Scientist: The antibody Fv covers a surface of helices and loops on an ankyrin repeat domain-containing protein from Actinomycetes, where charged side chains mix with aromatic and aliphatic ones.

The target is: MGESQDGWTDVRSSVEHEDLPRLRDLLNAGGEVNEVYRGFPLLHHAIDTEADGALQTGEPLHVDVTAFLLARGADPKLKNQFGQDARAFAVARDHWLAVELIDGLAFERGG

The starting design is: VH: QVQLQESGPGLVKPSQTLSLTCSFSGFSNILSRAAVGWIRQPSGKGLEWLAYIYYNDTTDYNPSLKSRLTISKDTSKNQVSLKITSVTAADTAVYFCARVRGFTFAYWGQGTLVTVSS VL: DIQMTQSTSSLSASVGDRVTITCRASQRISNELAWYQQKPGKAVKLLIYYVTLLKSGVPSRFSGSGSGTDYTLTISSLQQEDFATYFCQQTYSLPTTFGQGTKLEIK

The predicted pose of the binder on its target:
């Protein structure tokens, strides 16, 4: 469904543009929530987009794209090309909401 | 909002070392969270990438200048530096720094002209 | 190294025209292609990345297309402020390289 011929997918474009309705539709149609492009997992991409947006614009940090991917089964333990899982990447980007969310999910599962 | 500004010597004599600084304003501590590149443009010519420095201090250099280039950052001063050794007239250009996002130059400084002349 | 060629160095058009600027890579670049605008006296501006993705704040009259080795930037209705030089860039491999630029002159 919507794959580019070189590995950048419509799913990744919807994350880049923070288009949650389109992201939902693409994942429902069989899009891969754990896709990796040039060593960059989709979940890390969401964290990057949210952190960069806040940094560059000064608008409040949000976490809705990251949260949606996690709810759809994104694996926070996948590592990027530098060996960072999603939590380590979120810390490096000062995305404190993503850190809180990931830690909260780990607590609920591990009790 | 993050802004970038280049500064440099303006005029450098041949064989000397050209030192350039890219200063960031708007937020403290941005260099731990951002990648930076340097690009130059000789008068009336195209753009040439020089170097990247990444979040984790790894670097990449244009191989055509690799032995002459050093990029470094000082996170406490929010500055990135570029040095070019043994300059010649071919190094005369406007020099830009830019914040890298993904693999592109998302936000550029205004540029600083450096002339290499005797 | 991957060479990026913009076959047209200068292009004249009128306000309201549809303008197309082309860029060709010496090999396939996996859609790792960006477009920049440079105006005299202003900072260079990223317009489009990954062939078709508009940078935030860029007017919707700008669009990109292409694949493989052939890419285009389109301005659907040229405005007075679009007088500038436009560069493509491949980000597929190091050294990242730019086209030589296309200067858009408004009549």
């Amino acid at each position: 469904m919507g794959e580019s011929q070189d590995g950048w997918t419509d799913v990744r474009s919807s994350v880049e543009h923070e288009d949650l309705p389109r992201l939902r539709d693409l994942l429902n149609a069989g899009g891969e929530v754990n896709e990796v492009y040039r060593g960059f997992p989709l979940l890390h991409h969401a964290i990057d987009t949210e952190a960069d947006g806040a940094l560059q614009t000064g608008e409040p940090l949000h976490v809705d794209v990251t949260a949606f991917l996690l709810a759809r089964g994104a694996d926070p333990k996948l590592k990027n090309q530098f060996g960072q899982d999603a939590r380590a990447f979120a810390v490096a980007r000062d995305h404190w909401l993503a850190v809180e969310l990931i830690d909260g999910l780990a607590f609920e599962r591990g009790g | 909002q993050v802004q970038l500004q280049e500064s440099g010597p303006g005029l450098v004599k041949p064989s000397q070392t050209l030192s350039l600084t890219c200063s960031f304003s708007g937020f403290s501590n941005i260099l731990s969270r951002a990648a930076v590149g340097w690009i130059r443009q000789p008068s009336g010519k195209g753009l040439e990438w020089l170097a990247y420095i990444y979040y984790n201090d790894t670097t990449d250099y244009n191989p055509s200048l690799k032995s002459r280039l050093t990029i470094s950052k000082d996170t406490s001063k929010n500055q990135v530096s570029l040095k070019i050794t043994s300059v010649t007239a071919a190094d005369t250009a406007v020099y830009f720094c830019a914040r890298v996002r993904g693999f592109t130059f998302a936000y550029w400084g205004q540029g600083t002209l450096v002339t290499v002349s005797s | 190294d991957i060479q990026m060629t913009q076959s047209t160095s200068s292009l004249s058009a009128s306000v309201g025209d549809r303008v197309t600027i082309t860029c060709r890579a010496s090999q396939r670049i996996s859609n790792e292609l960006a477009w920049y605008q440079q105006k005299p006296g202003k900072a260079v501006k990223l317009l489009i990345y990954y062939v078709t993705l508009l940078k935030s704040g860029v007017p919707s009259r700008f669009s990109g297309s292409g694949s493989g080795t052939d890419y285009t930037l389109t301005i659907s209705s040229l405005q007075q402020e679009d007088f500038a030089t436009y560069f493509c860039q491949q980000t597929y491999s190091l050294p990242t390289t730019f086209g030589q630029g296309t200067k858009l002159e408004i009549k």

How are its variants judged?

Colleague: Every structure and outcome here is computed, not measured. Each design is compared with the incumbent, the best so far. Numbering runs sequentially along each chain and follows no antibody scheme.

Scientist: What does light Y50S do?

Colleague: This CDR-L2 tyrosine lies against target W8 and hydrogen-bonds to its backbone. Serine brings a large predicted loss. No reliable binding pose emerges, plausibly because so small and polar a side chain cannot cover the tryptophan.

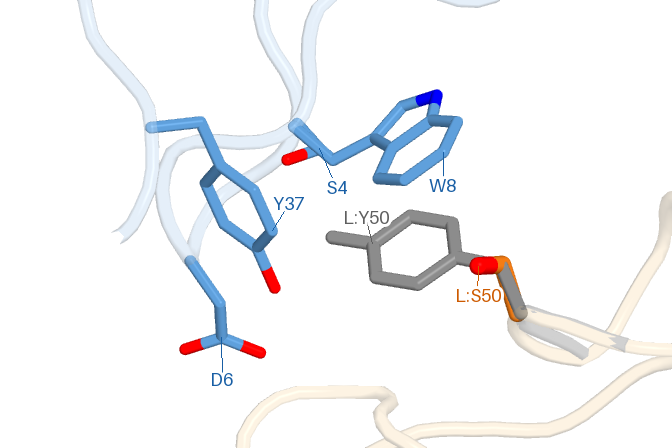
Light Y50S is laid onto the earlier pose, with the old side chain gray, the new one orange, and target S4, D6, W8 and Y37 blue. Dashes in these pictures mark polar contacts in a single prediction; the discussion ignores those that don't recur across predictions.

Scientist: And heavy Y55P, in CDR-H2?

Colleague: The tyrosine has no consistent target contact in the starting design. The proline variant ranks lower, and its placement is uncertain. Lost contacts don't explain this, though proline may restrict the loop's shape.

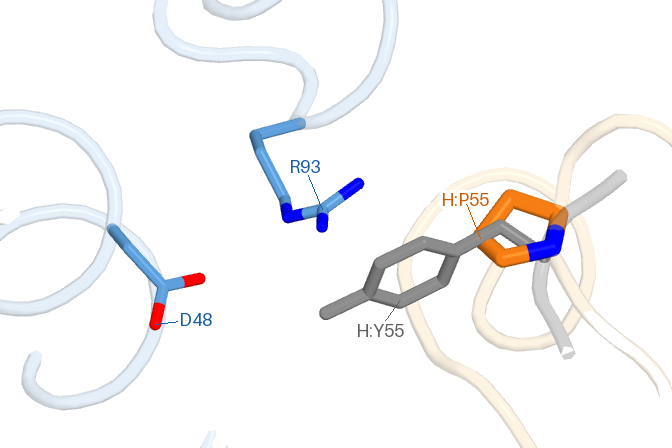
Heavy Y55P is shown with target D48 and R93.

Scientist: What about heavy Y107Q?

Colleague: This CDR-H3 tyrosine rests on target Q56. The ranking is essentially unchanged. Glutamine finds no lasting partner, suggesting that the ring's contact contributes little here.

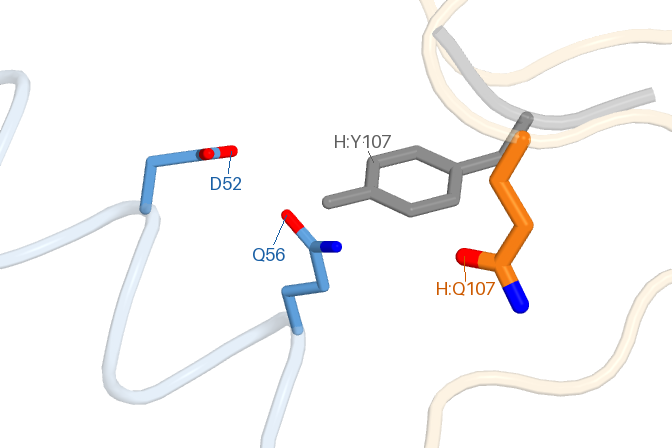
Heavy Y107Q appears with target D52 and Q56.

Scientist: How does light S30Y fare?

Colleague: The serine, in CDR-L1, touches target D6. The design ranks about level with the incumbent. Tyrosine makes no regular contact, while elsewhere heavy R33 meets target A92 and heavy R99 approaches the similarly positive target R93.

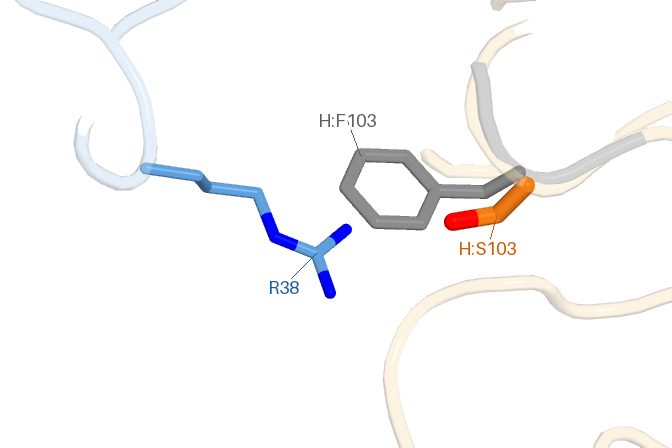
Heavy F103S is laid onto the earlier pose beside target R38.

Scientist: That light S30Y design follows heavy F103S in the series. What happens with the phenylalanine mutation?

Colleague: Heavy F103, in CDR-H3, packs against target R38. Serine is predicted to diminish binding sharply. The complex has no dependable pose, perhaps because serine lacks the broad face that a ring offers arginine.

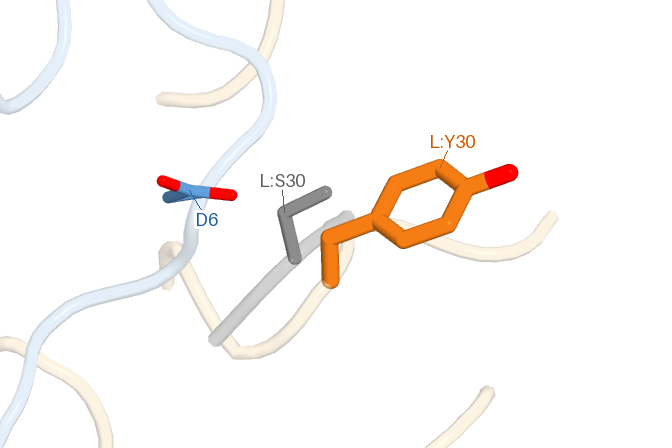
Light S30Y is shown with target D6.

Scientist: What comes of heavy G102L?

Colleague: This CDR-H3 glycine has no stable contact with the target. Leucine gives a predicted gain, and the design becomes the incumbent. The new side chain grazes target W8, E16, F40 and H45, so it probably occupies a partly aromatic hollow that glycine leaves empty.

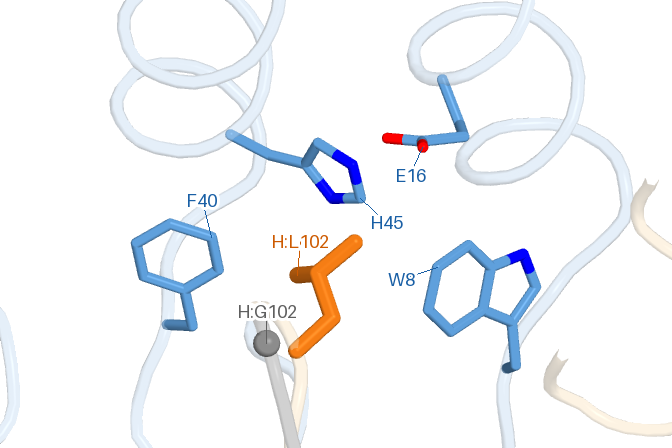
Heavy G102L is shown among target W8, E16, F40 and H45.

Scientist: With that leucine in place, what does heavy R33W do?

Colleague: The CDR-H1 arginine lies against target R93 and D94 and hydrogen-bonds to the backbone of that R93. Tryptophan is predicted to boost binding greatly and is carried forward. It packs against target L55, A92 and R93. Its broad ring likely suits these nonpolar surfaces, including the arginine's carbon stem, and it also removes a positive charge from beside another.

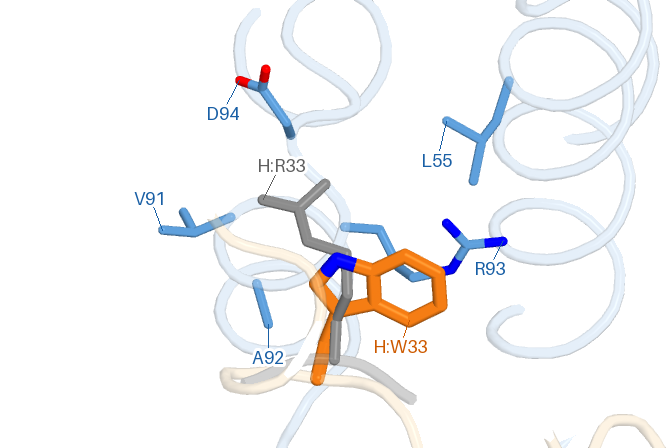
Heavy R33W appears with target L55, V91, A92, R93 and D94.

Scientist: What about shortening an acid, with light E32D?

Colleague: The CDR-L1 glutamate hydrogen-bonds to target Y37, forms a salt bridge with target R38 and packs against both. The mutation is predicted to be neutral. Aspartate gives up the packing but keeps both polar links, which may be what matters, and light Y49 picks up contact with target W8.

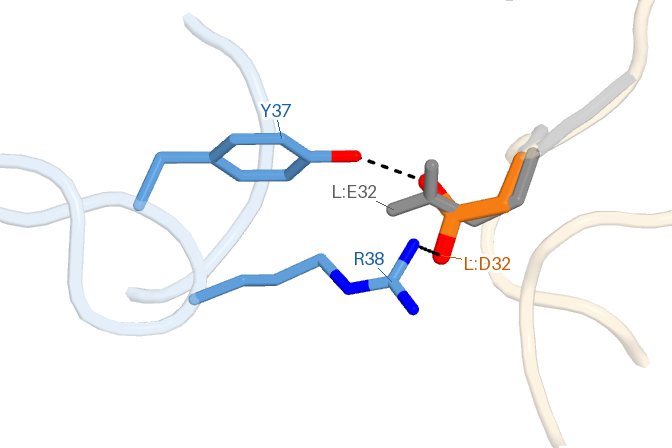
Light E32D is shown beside target Y37 and R38.

Scientist: How does heavy Y55P fare on this incumbent?

Colleague: Here the tyrosine lies against target F82 and Q84. The proline design outperforms the incumbent in silico and replaces it. Proline keeps the contact with target F82. Elsewhere, the backbone of heavy S32 hydrogen-bonds to target Q84, heavy F27 meets target R93, and heavy L102 settles against target W8, while heavy R101 loses its packing against target D52. The loops may be seating differently. Since the same mutation ranks lower in the starting design, its value seems to depend on one or both of the mutations retained since.

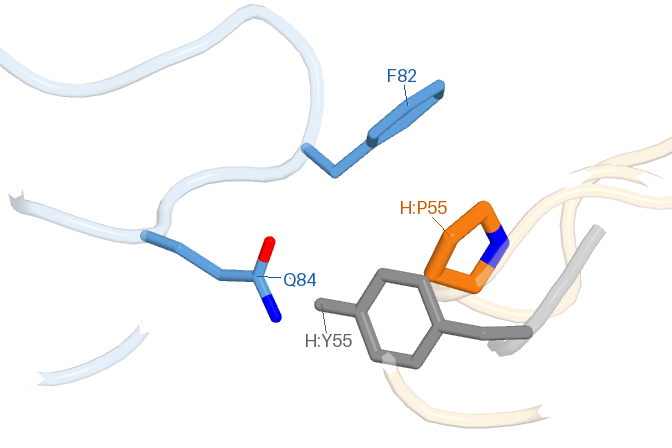
Heavy Y55P is shown with target F82 and Q84.

Scientist: What happens with light Y50L?

Colleague: The tyrosine still covers target W8 and bonds to its backbone. Leucine ranks about the same. It keeps the packing without the hydrogen bond, so that bond appears dispensable in this background.

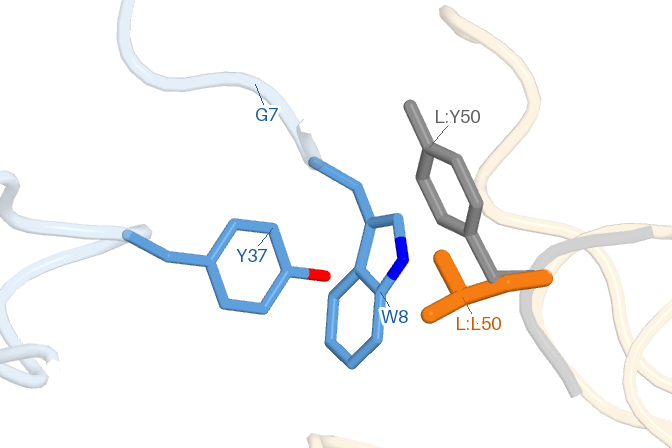
Light Y50L appears with target G7, W8 and Y37.

Scientist: And light Y50I, replacing that same partner of target W8?

Colleague: There is no appreciable predicted change. Isoleucine also lies against the tryptophan. Nonpolar bulk could explain why these two are tolerated and serine is not, although the serine design has a different parent.

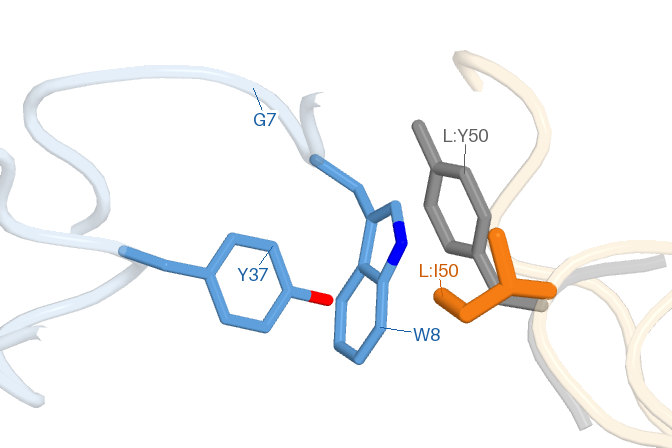
Light Y50I is shown with target G7, W8 and Y37.

Scientist: What does heavy Y52V do?

Colleague: This CDR-H2 tyrosine has no persistent target contact. The result is roughly a tie. Valine makes none either, which may be why. Heavy F105 gains a contact with target M1, and light E32 loses its packing against target R38.

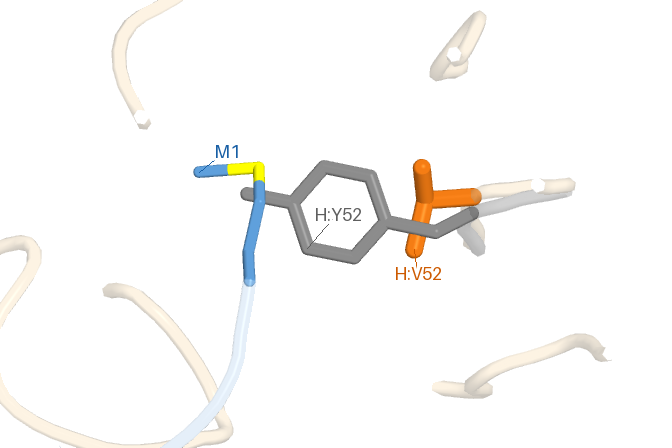
Heavy Y52V is drawn with target M1.

Scientist: How about heavy F103H?

Colleague: The phenylalanine now touches both target Y37 and R38. Histidine leaves the ranking about where it is. It retains the contact with target R38, suggesting that another flat ring can serve where serine cannot, though again the backgrounds differ.

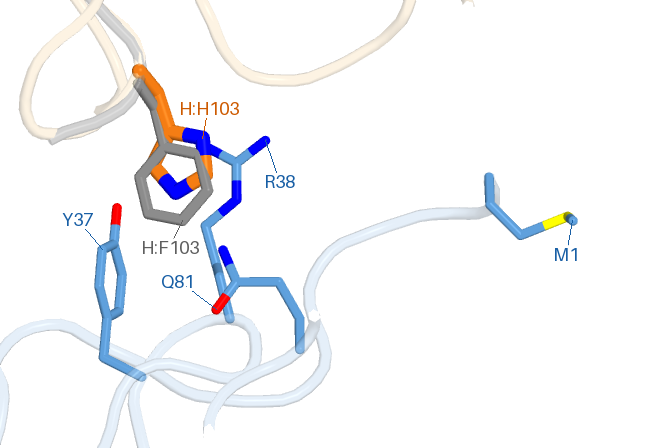
Heavy F103H appears with target M1, Y37, R38 and Q81.

Scientist: And heavy L102V?

Colleague: The leucine sits against target W8, F40 and H45. Valine is expected neither to help nor to hurt. Of those partners it keeps only the tryptophan, while heavy R101 regains packing against target D52. A smaller nonpolar side chain seems sufficient.

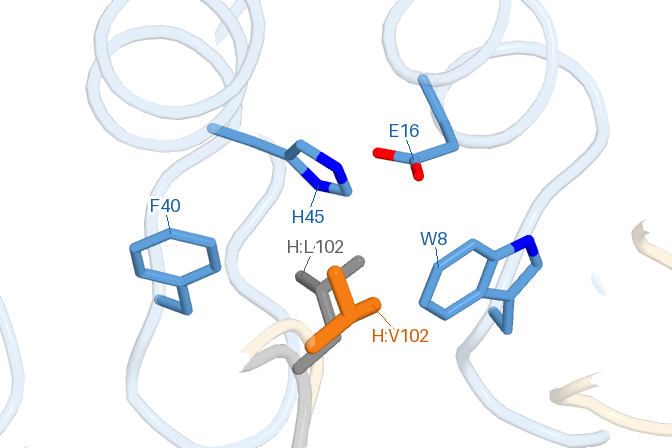
Heavy L102V is shown among target W8, E16, F40 and H45.

Scientist: In CDR-L3, what does light S93N do?

Colleague: The serine only brushes target E3. The design ranks alongside the incumbent. Asparagine holds no consistent contact, so the position is probably peripheral.

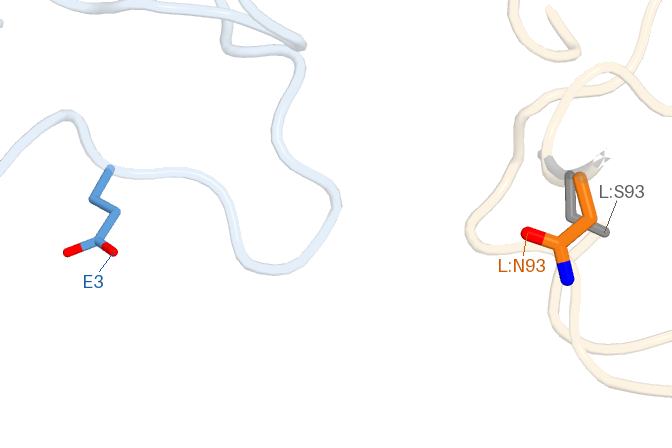
Light S93N is drawn with target E3.

Scientist: What about its neighbour, with light Y92H?

Colleague: The tyrosine rests against target S4, and their backbones share a hydrogen bond. Predicted binding hardly moves. Histidine loses both interactions and just skims target R38, which suggests that the link to target S4 is not essential.

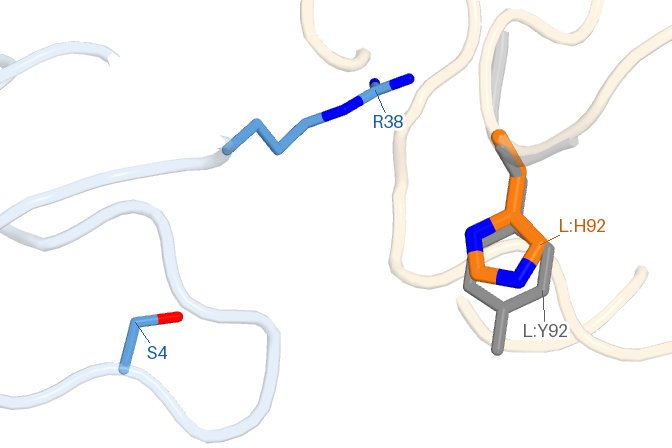
Light Y92H appears with target S4 and R38.

Scientist: And light Y92G, which removes the side chain lying against target S4?

Colleague: It too ranks about even. Glycine makes only a glancing contact with target R38. Heavy R101 gains packing against target D52, and heavy L102 loses it against target W8. The ring at light 92 apparently adds little.

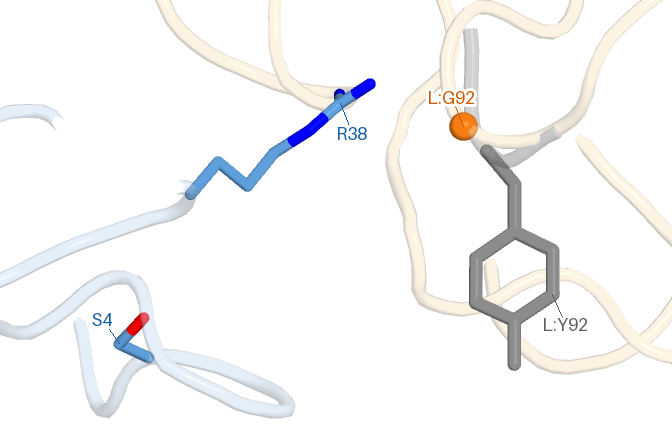
Light Y92G is shown with target S4 and R38.

Scientist: Which design ranks highest overall?

Colleague: The incumbent carrying heavy G102L + R33W + Y55P. It ranks far higher than the start, and its interface is predicted with confidence.

Its sequence is: VH: QVQLQESGPGLVKPSQTLSLTCSFSGFSNILSWAAVGWIRQPSGKGLEWLAYIYPNDTTDYNPSLKSRLTISKDTSKNQVSLKITSVTAADTAVYFCARVRLFTFAYWGQGTLVTVSS VL: DIQMTQSTSSLSASVGDRVTITCRASQRISNELAWYQQKPGKAVKLLIYYVTLLKSGVPSRFSGSGSGTDYTLTISSLQQEDFATYFCQQTYSLPTTFGQGTKLEIK

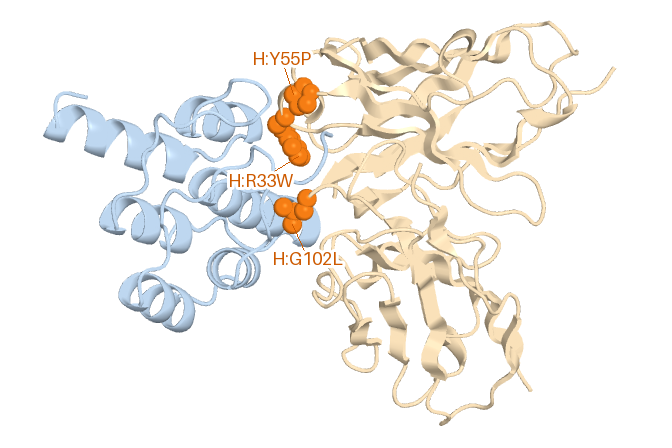
The whole final complex shows the target in pale blue and the binder in pale orange, with side chains that differ from the start as orange spheres.

Scientist: So what does this target want from a binder?

Colleague: The predictions favor nonpolar packing around a charged centre. The largest gain comes from tryptophan at heavy 33, against target L55, A92 and R93. Heavy 102 does well with leucine or valine reaching target W8. Proline at heavy 55, beside target F82, is favored with heavy W33 and L102 present, but disfavored in the starting design.

At the centre, heavy R101 forms modelled salt bridges with target E16, D48 and D52, and heavy R99 pairs with target D52. Neither arginine is varied, so their importance is inferred from contacts alone. Target Y37 and R38 accept either acid at light 32. The predictions also favor a ring at heavy 103 against target R38, and a bulky aromatic or aliphatic side chain at light 50 against target W8.

Heavy 52 and 107 and light 30, 92 and 93 tolerate the substitutions tried, without predicted benefit. What the predictions advise against is shrinking light 50 or heavy 103 to serine, leaving glycine at heavy 102, or keeping arginine at heavy 33 beside target R93.